Antibody recognition of a DUF4440 domain-containing protein

An arginine on a strand of the target, a DUF4440 domain-containing protein from Acidobacteriaceae, is the meeting point for the heavy-chain loops of the antibody Fv examined here. The light chain covers an adjoining surface of helix and strand.

Target sequence: MTAKTVLQTHHLVFYQALLDQDWSSLAELYADDYSLVRSNGSALSKEEVLTDLQSGDLVFRSIKLTNVLVRLIGSVALLTGDSQTIAERGGVEFVSHFRLVAVYVEDEGRIRLLHFQSTDIPAAHNAWLG

Starting Fv: VH: EVQLQQSGPELVQPGASVKISCKTSGYKFTPNDIHWVKQSHGKSLEWIGGIYPGKGITSYKQSFKDKATLTVDKSSSTAYMELNSLTSEDSAVYYCATQRFKYWGQGTLVTVSA VL: DILLTQSPAILSVSPGERVSFSCRASQSVDNDLHWFQQRINGSPRLLIEYVFFLHSGIPSRFSGSGSGTDFTLTINSVESEDIADYYCQQDSGDPYTFGSGTKLEIK

Structure prediction before any mutation:
């Protein structure tokens, strides 16, 4: 597992699956004990996150990643960066701007997403939107 | 297999309108943006705009806001672009493409004759 | 608008030679830089996503490198089927833009 393969997985497997609604690929990427912490503080298990996504209530339209950094520590990778996301919840469009951490692990030669967590950037920092 | 099949060539007079179709197959239409691109003879590619089929939400390059109108028909998985008030400067090949430009239609030649 | 400048406008090489295509962005596009091939009378074809990653079905003789504002597409050993125009494209900023293009000719 290298910084380049982590970055490739993040863009071409993780984000791509969200944008394409490819839930089977997403389920394979997630570690069995995957956890998600959203900006509002809610914590979801793999099953809970997949149920929410499969319902169609949350739909991603655009995901942009900037200021990305990958740190390798043994068999663990920490990907950090800033994201602007355009999505819909219950048919209502919203834009989110947040800092994130994605924790990747290598398990039997496969890269798995173990943890994803985001922290909202206040609206004063969103002046670059538009 | 992902396919984008565009309508055939158009020969039109100045001031007319034309509507180009882009029928898609082989992927989930509704959650995936469709983009339109102009290529004038011997020139590079120019993004016109895109449409999100789920809600019909459109985005346009500023120079095309008053020229192009993007729509979709979800029941037939078909995207449309209408070009209005045609001039000779609108003569070009027009492409539709999927999200991130991964797959492209074959192109539609529009010729605006005097 | 983010301007993508490609140089040179025309590359003329012999079969089997290594060739490199340059793309320079007017501002940072991070890793949101992609490469396309367009053969005569053909539609654009995605070659490389996110600077580095070959799209499915693209021969391994193609590779990409660079970061920020300076990007390179490389063909390790040019084949006759590689005669085409090559474009870089960014989707970091609105509007999306394509480069000016580089034509590859085989001597």
């Amino acid at each position: 597992m290298t910084a380049k393969t982590v970055l490739q997985t993040h863009h071409l497997v993780f984000y791509q699956a969200l944008l394409d609604q490819d839930w089977s690929s997403l389920a394979e990427l997630y570690a069995d004990d995957y956890s998600l912490v959203r900006s509002n503080g809610s914590a979801l298990s793999k099953e809970e996150v997949l149920t929410d996504l499969q319902s169609g209530d949350l739909v991603f339209r655009s995901i942009k990643l900037t200021n990305v950094l990958v740190r390798l520590i043994g068999s663990v990778a920490l990907l950090t960066g800033d994201s602007q996301t355009i999505a819909e919840r219950g048919g209502v469009e919203f834009v989110s701007h947040f800092r994130l951490v994605a924790v990747y692990v290598e398990d039997e030669g496969r890269i798995r997403l173990l943890h994803f967590q985001s922290t909202d950037i206040p609206a004063a920092h969103n002046a670059w939107l538009g | 297999e992902v396919q984008l099949q565009q309508s055939g060539p158009e020969l039109v007079q100045p001031g007319a309108s034309v509507k180009i179709s882009c029928k898609t197959s082989g992927y989930k239409f509704t959650p995936n943006d469709i983009h339109w691109v102009k290529q004038s003879h011997g020139k590079s590619l120019e993004w016109i705009g895109g449409i999100y089929p789920g809600k019909g939400i459109t985005s346009y390059k500023q120079s095309f806001k008053d020229k192009a109108t993007l729509t979709v028909d979800k029941s037939s998985s078909t995207a449309y672009m209408e070009l209005n008030s045609l001039t000779s400067e609108d003569s070009a090949v027009y492409y539709c493409a999927t999200q991130r430009f991964k797959y492209w239609g074959q192109g539609t030649l529009v010729t605006v004759s005097a | 608008d983010i301007l993508l400048t490609q140089s040179p406008a025309i590359l003329s090489v012999s079969p089997g030679e290594r060739v490199s295509f340059s793309c320079r962005a007017s501002q940072s596009v991070d890793n949101d830089l992609h490469w396309f091939q367009q053969r005569i009378n053909g539609s654009p074809r995605l070659l490389i996503e996110y600077v580095f990653f070959l799209h499915s079905g693209i021969p391994s003789r193609f590779s990409g490198s660079g970061s920020g504002t300076d990007f390179t597409l490389t063909i390790n050993s040019v084949e006759s089927e590689d005669i085409a125009d090559y474009y870089c494209q960014q989707d970091s900023g609105d509007p999306y833009t394509f480069g000016s293009g580089t034509k590859l000719e085989i001597k």

Every complex described here is a computed model, and every binding outcome is a prediction rather than a measurement. Residues are numbered sequentially along each chain, not by an antibody convention; those marked heavy or light belong to the binder.

At the start, the arginine, target Arg61, forms a salt bridge with heavy Asp33, lies against heavy Tyr52 and Ile57, and hydrogen-bonds through its backbone to heavy Gln99. Light Tyr50, Phe52 and Phe53 cover the helical face, while light Asp91 pairs with target Lys64. Each candidate carries one edit and is compared with the parent, the best design up to that point.

1. Serine in place of heavy Lys102, in CDR-H3, is predicted to weaken binding. The lysine only grazes target Gln16, and the much shorter serine makes no consistent contact. The hydrogen bond from heavy Gln99 to the target Arg61 backbone also disappears, so the cost may arise indirectly, through the shape of the loop. The lysine stays.

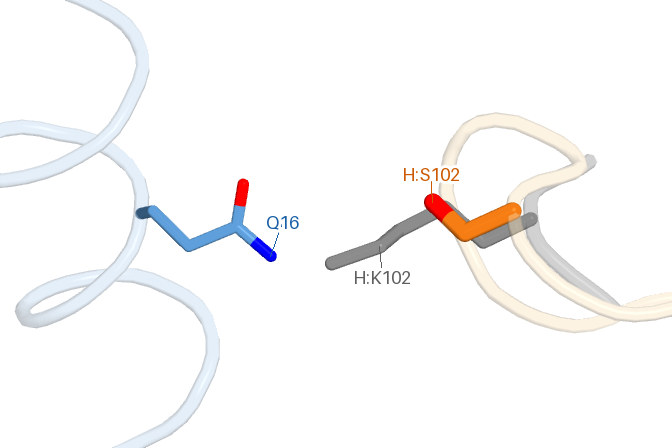
Serine in place of heavy Lys102, with the old side chain gray, the new one orange and target Gln16 blue. Here and below, any dashes link polar atoms that lie close in one sampled model; a bond that most other predictions lack is treated as absent in the text.

2. Aspartate in place of light Glu49, a framework residue, ranks worse and is dropped. The glutamate rests against target Leu12. Aspartate keeps the charge but is a methylene shorter, so reach may matter, although this candidate is modeled too uncertainly for its contacts to be read.

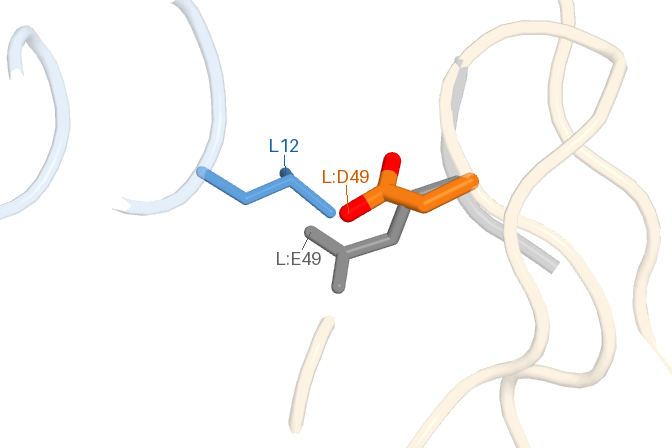
Aspartate in place of light Glu49, shown with target Leu12.

3. Valine in place of heavy Pro31, in CDR-H1, is expected to help. Both residues lie against target Gln21, and heavy Gln99 loses its hydrogen bond to the target Arg61 backbone, so the contacts do not explain the gain. A branched side chain on a less constrained backbone may simply fit better. This candidate becomes the parent.

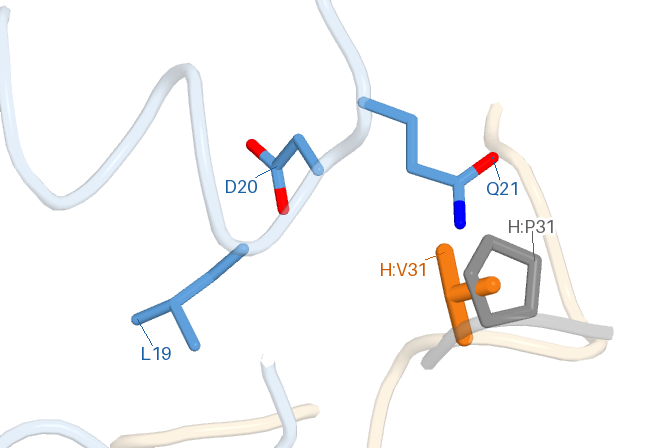
Valine in place of heavy Pro31, with target Leu19, Asp20 and Gln21.

4. Phenylalanine in place of heavy Tyr52, in CDR-H2, is predicted to be neutral. Either ring sits against target Arg61, which suggests that the tyrosine hydroxyl contributes little. The parent keeps its tyrosine.

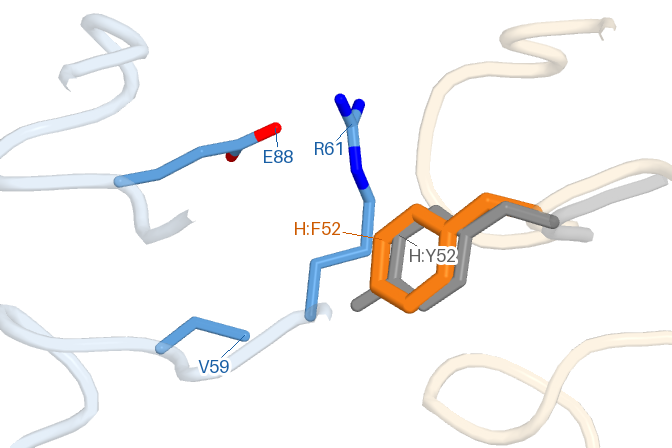
Phenylalanine in place of heavy Tyr52, with target Val59, Arg61 and Glu88.

5. With valine in place of heavy Tyr52, the candidate ranks far worse and is set aside. Tyrosine offers target Arg61 a broad aromatic face, a good partner for a flat, positively charged guanidinium group. Valine has no such face, a plausible cause of the loss, though the model gives it no reliable placement.

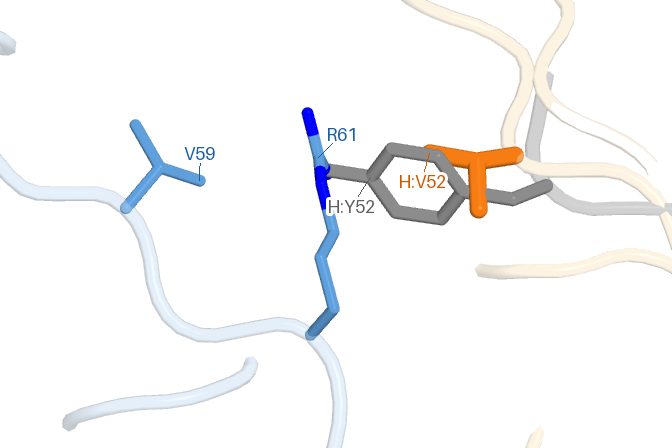
Valine in place of heavy Tyr52, with target Val59 and Arg61.

6. Tyrosine in place of light Phe53, in CDR-L2, is expected to hurt. Phenylalanine lies along the target helix, touching Lys4, Leu7, Gln8 and Leu12; tyrosine retains only Gln8 and Leu12. A hydroxyl needs room and is costly to bury without a partner, so it may push the ring out of its seat. Phenylalanine is retained.

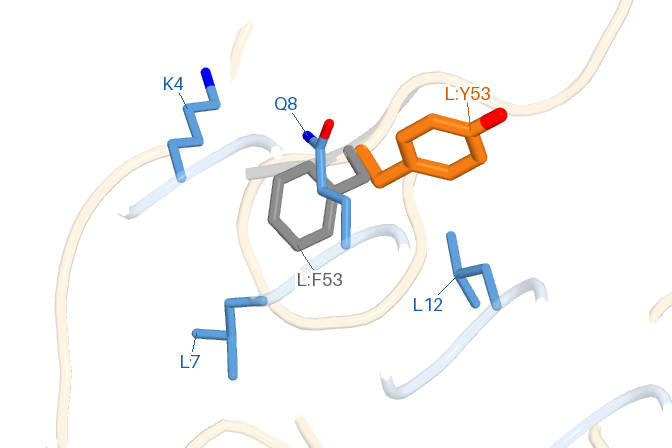
Tyrosine in place of light Phe53, with target Lys4, Leu7, Gln8 and Leu12.

7. Histidine in place of heavy Tyr52 is predicted to be strongly deleterious. Whether it preserves the contact with target Arg61 is unclear, because the modeled arrangement is unreliable. Taken with phenylalanine and valine, the result suggests that the arginine favors a six-membered aromatic ring, for which the smaller, more polar imidazole is a poor substitute. The parent is unchanged.

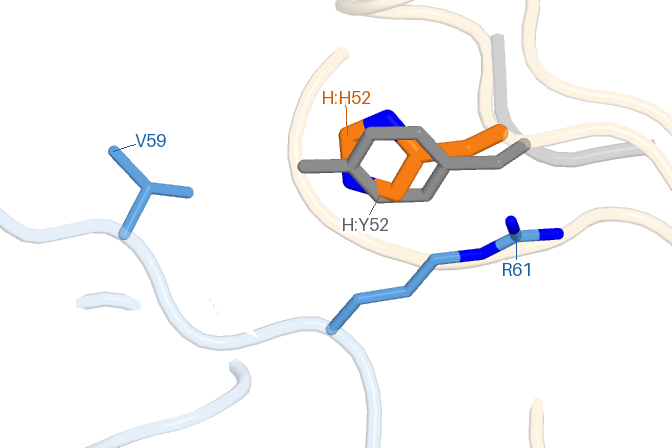
Histidine in place of heavy Tyr52, with target Val59 and Arg61.

8. With arginine in place of heavy Gln99, in CDR-H3, the candidate is predicted to bind much more tightly. The parent's glutamine only brushes target Leu19, Asp20 and Arg61. Arginine settles against Leu19 and forms a salt bridge with Asp20. The gain probably reflects its dual character: a long aliphatic stem suits the leucine, and a charged tip suits the carboxylate. The edit is carried forward.

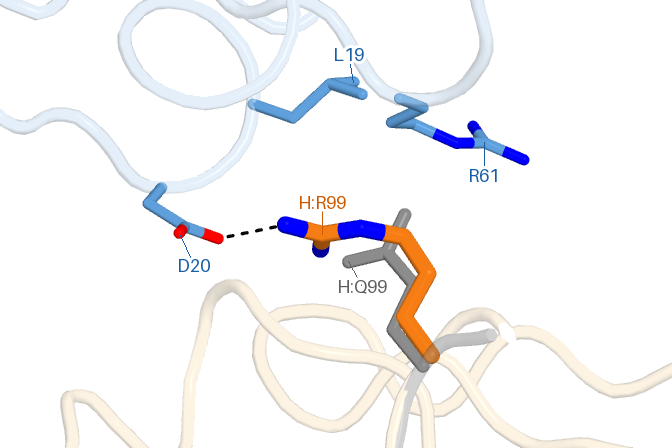
Arginine in place of heavy Gln99, with target Leu19, Asp20 and Arg61.

9. Histidine in place of heavy Lys55, in CDR-H2, is predicted to weaken binding. Lysine makes a salt bridge with target Glu88 and a hydrogen bond to the backbone of target Gly91. Histidine still touches and hydrogen-bonds to Glu88, but gives up the ion pair and the backbone bond, presumably because it is shorter and mostly uncharged. Lysine remains.

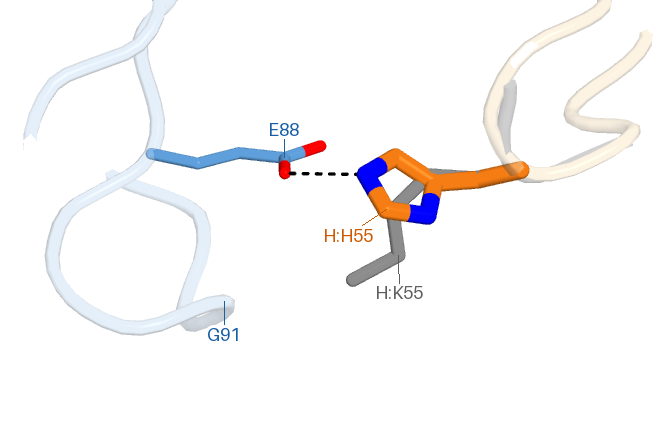
Histidine in place of heavy Lys55, with target Glu88 and Gly91.

10. Leucine in place of light Ser92, in CDR-L3, is predicted to be beneficial. Serine scarcely reaches target Lys64, whereas leucine rests on target Thr66, whose methyl group offers a small nonpolar surface. Light Asp30 also gains a hydrogen bond to the backbone of target Asn67, and either contact may contribute. The leucine joins the parent.

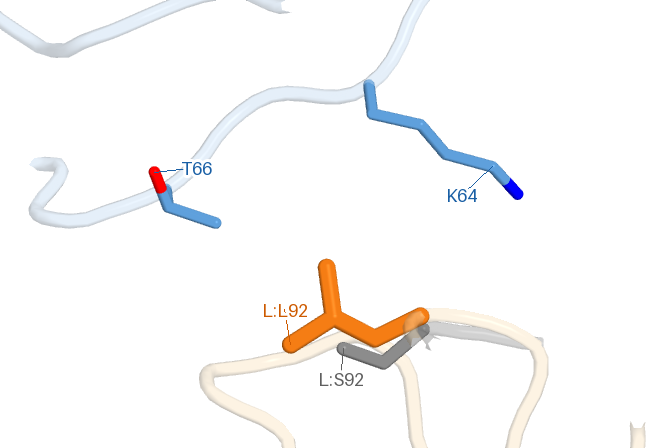
Leucine in place of light Ser92, with target Lys64 and Thr66.

11. Threonine in place of light Tyr50, in CDR-L2, is expected to hurt greatly. Tyrosine spans target His11 and Leu12, while threonine reaches only His11. Light Glu49 picks up contact with Leu12, but apparently cannot replace the cover that a large ring gives the helix. The edit is discarded.

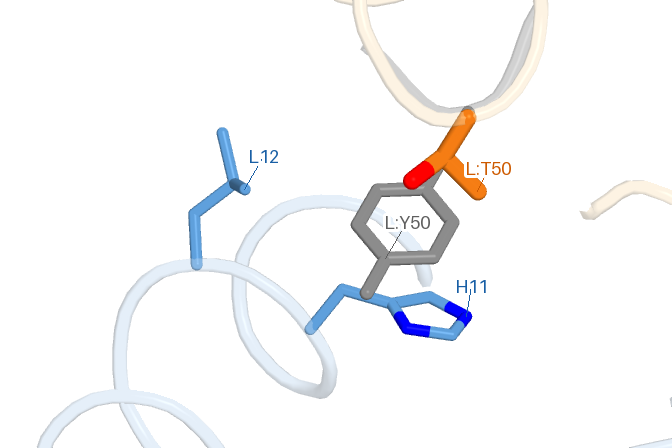
Threonine in place of light Tyr50, with target His11 and Leu12.

12. Glutamine in place of light Asp30, in CDR-L1, ranks about level with the parent. Both residues touch target Thr66 and hydrogen-bond to the target Asn67 backbone, and glutamine adds a bond to the Asn67 side chain. That bond may merely replace one made with water, leaving little net gain. Aspartate stays.

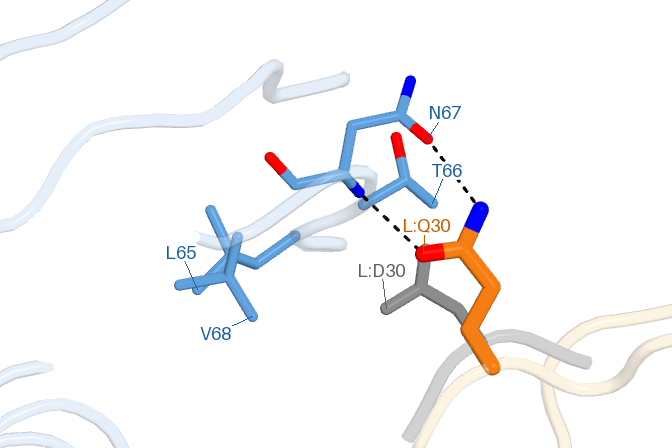
Glutamine in place of light Asp30, with target Leu65, Thr66, Asn67 and Val68.

13. Threonine in place of heavy Ile57, in CDR-H2, is expected to make little difference. Isoleucine lies against target Arg61, which threonine only skims, and the hydrogen bond that heavy Lys102 makes to target Gln16 in the parent is lost. Neither contact appears decisive, and the edit is not adopted.

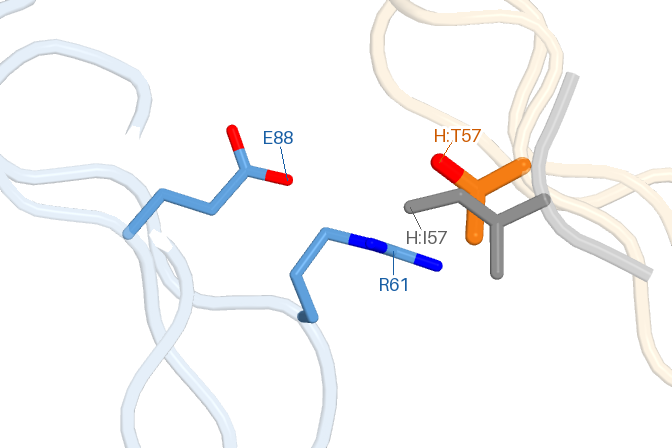
Threonine in place of heavy Ile57, with target Arg61 and Glu88.

14. Arginine in place of heavy Lys102 is predicted to be neutral. Each hydrogen-bonds to target Gln16, so either long, basic side chain seems to serve at a position where serine ranks worse. The parent keeps lysine.

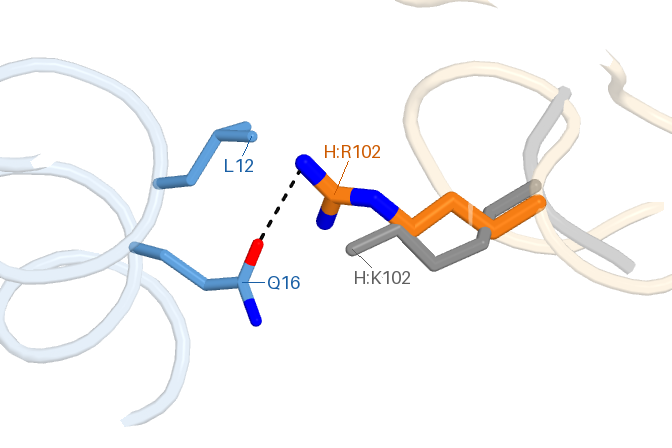
Arginine in place of heavy Lys102, with target Leu12 and Gln16.

The best design combines valine in place of heavy Pro31, arginine in place of heavy Gln99 and leucine in place of light Ser92. It ranks far better than the start, and its interface is modeled with confidence.

Final Fv: VH: EVQLQQSGPELVQPGASVKISCKTSGYKFTVNDIHWVKQSHGKSLEWIGGIYPGKGITSYKQSFKDKATLTVDKSSSTAYMELNSLTSEDSAVYYCATRRFKYWGQGTLVTVSA VL: DILLTQSPAILSVSPGERVSFSCRASQSVDNDLHWFQQRINGSPRLLIEYVFFLHSGIPSRFSGSGSGTDFTLTINSVESEDIADYYCQQDLGDPYTFGSGTKLEIK

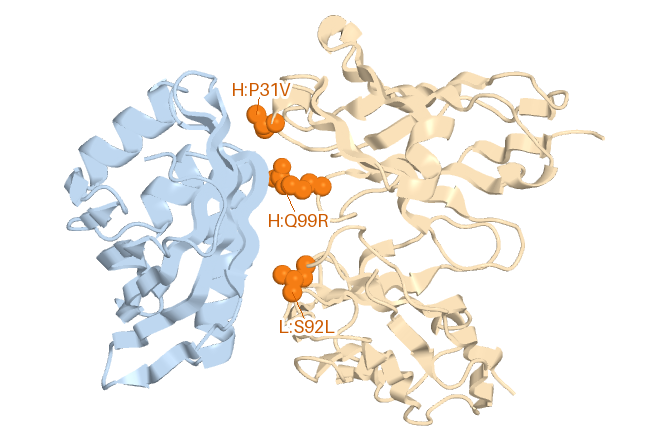
The whole final complex, with the target pale blue, the binder pale orange and the side chains that differ from the start as orange spheres.

Against this target, the predictions favor aromatic cover together with long, basic side chains that reach its carboxylates. The rings belong at heavy 52, where tyrosine or phenylalanine meets target Arg61, and along the target helix, where light Tyr50 and Phe53 share Leu12. The favored cations are heavy Arg99, for target Leu19 and Asp20, and heavy Lys55, for target Glu88 and the Gly91 backbone. Lysine or arginine suits heavy 102 near target Gln16. Aliphatic side chains add predicted strength at heavy Val31, beside target Asp20 and Gln21, and at light Leu92, on target Thr66. The salt bridge from light Asp91 to target Lys64 persists, though its worth is untested.

The predictions most strongly disfavor valine or histidine at heavy 52 and threonine at light 50. They also argue against adding a hydroxyl to light Phe53 and against the shorter replacements tried at light Glu49, heavy Lys55 and heavy Lys102. Light 30 and heavy 57 appear more forgiving, and a contact gained or loosened there leaves the ranking much the same.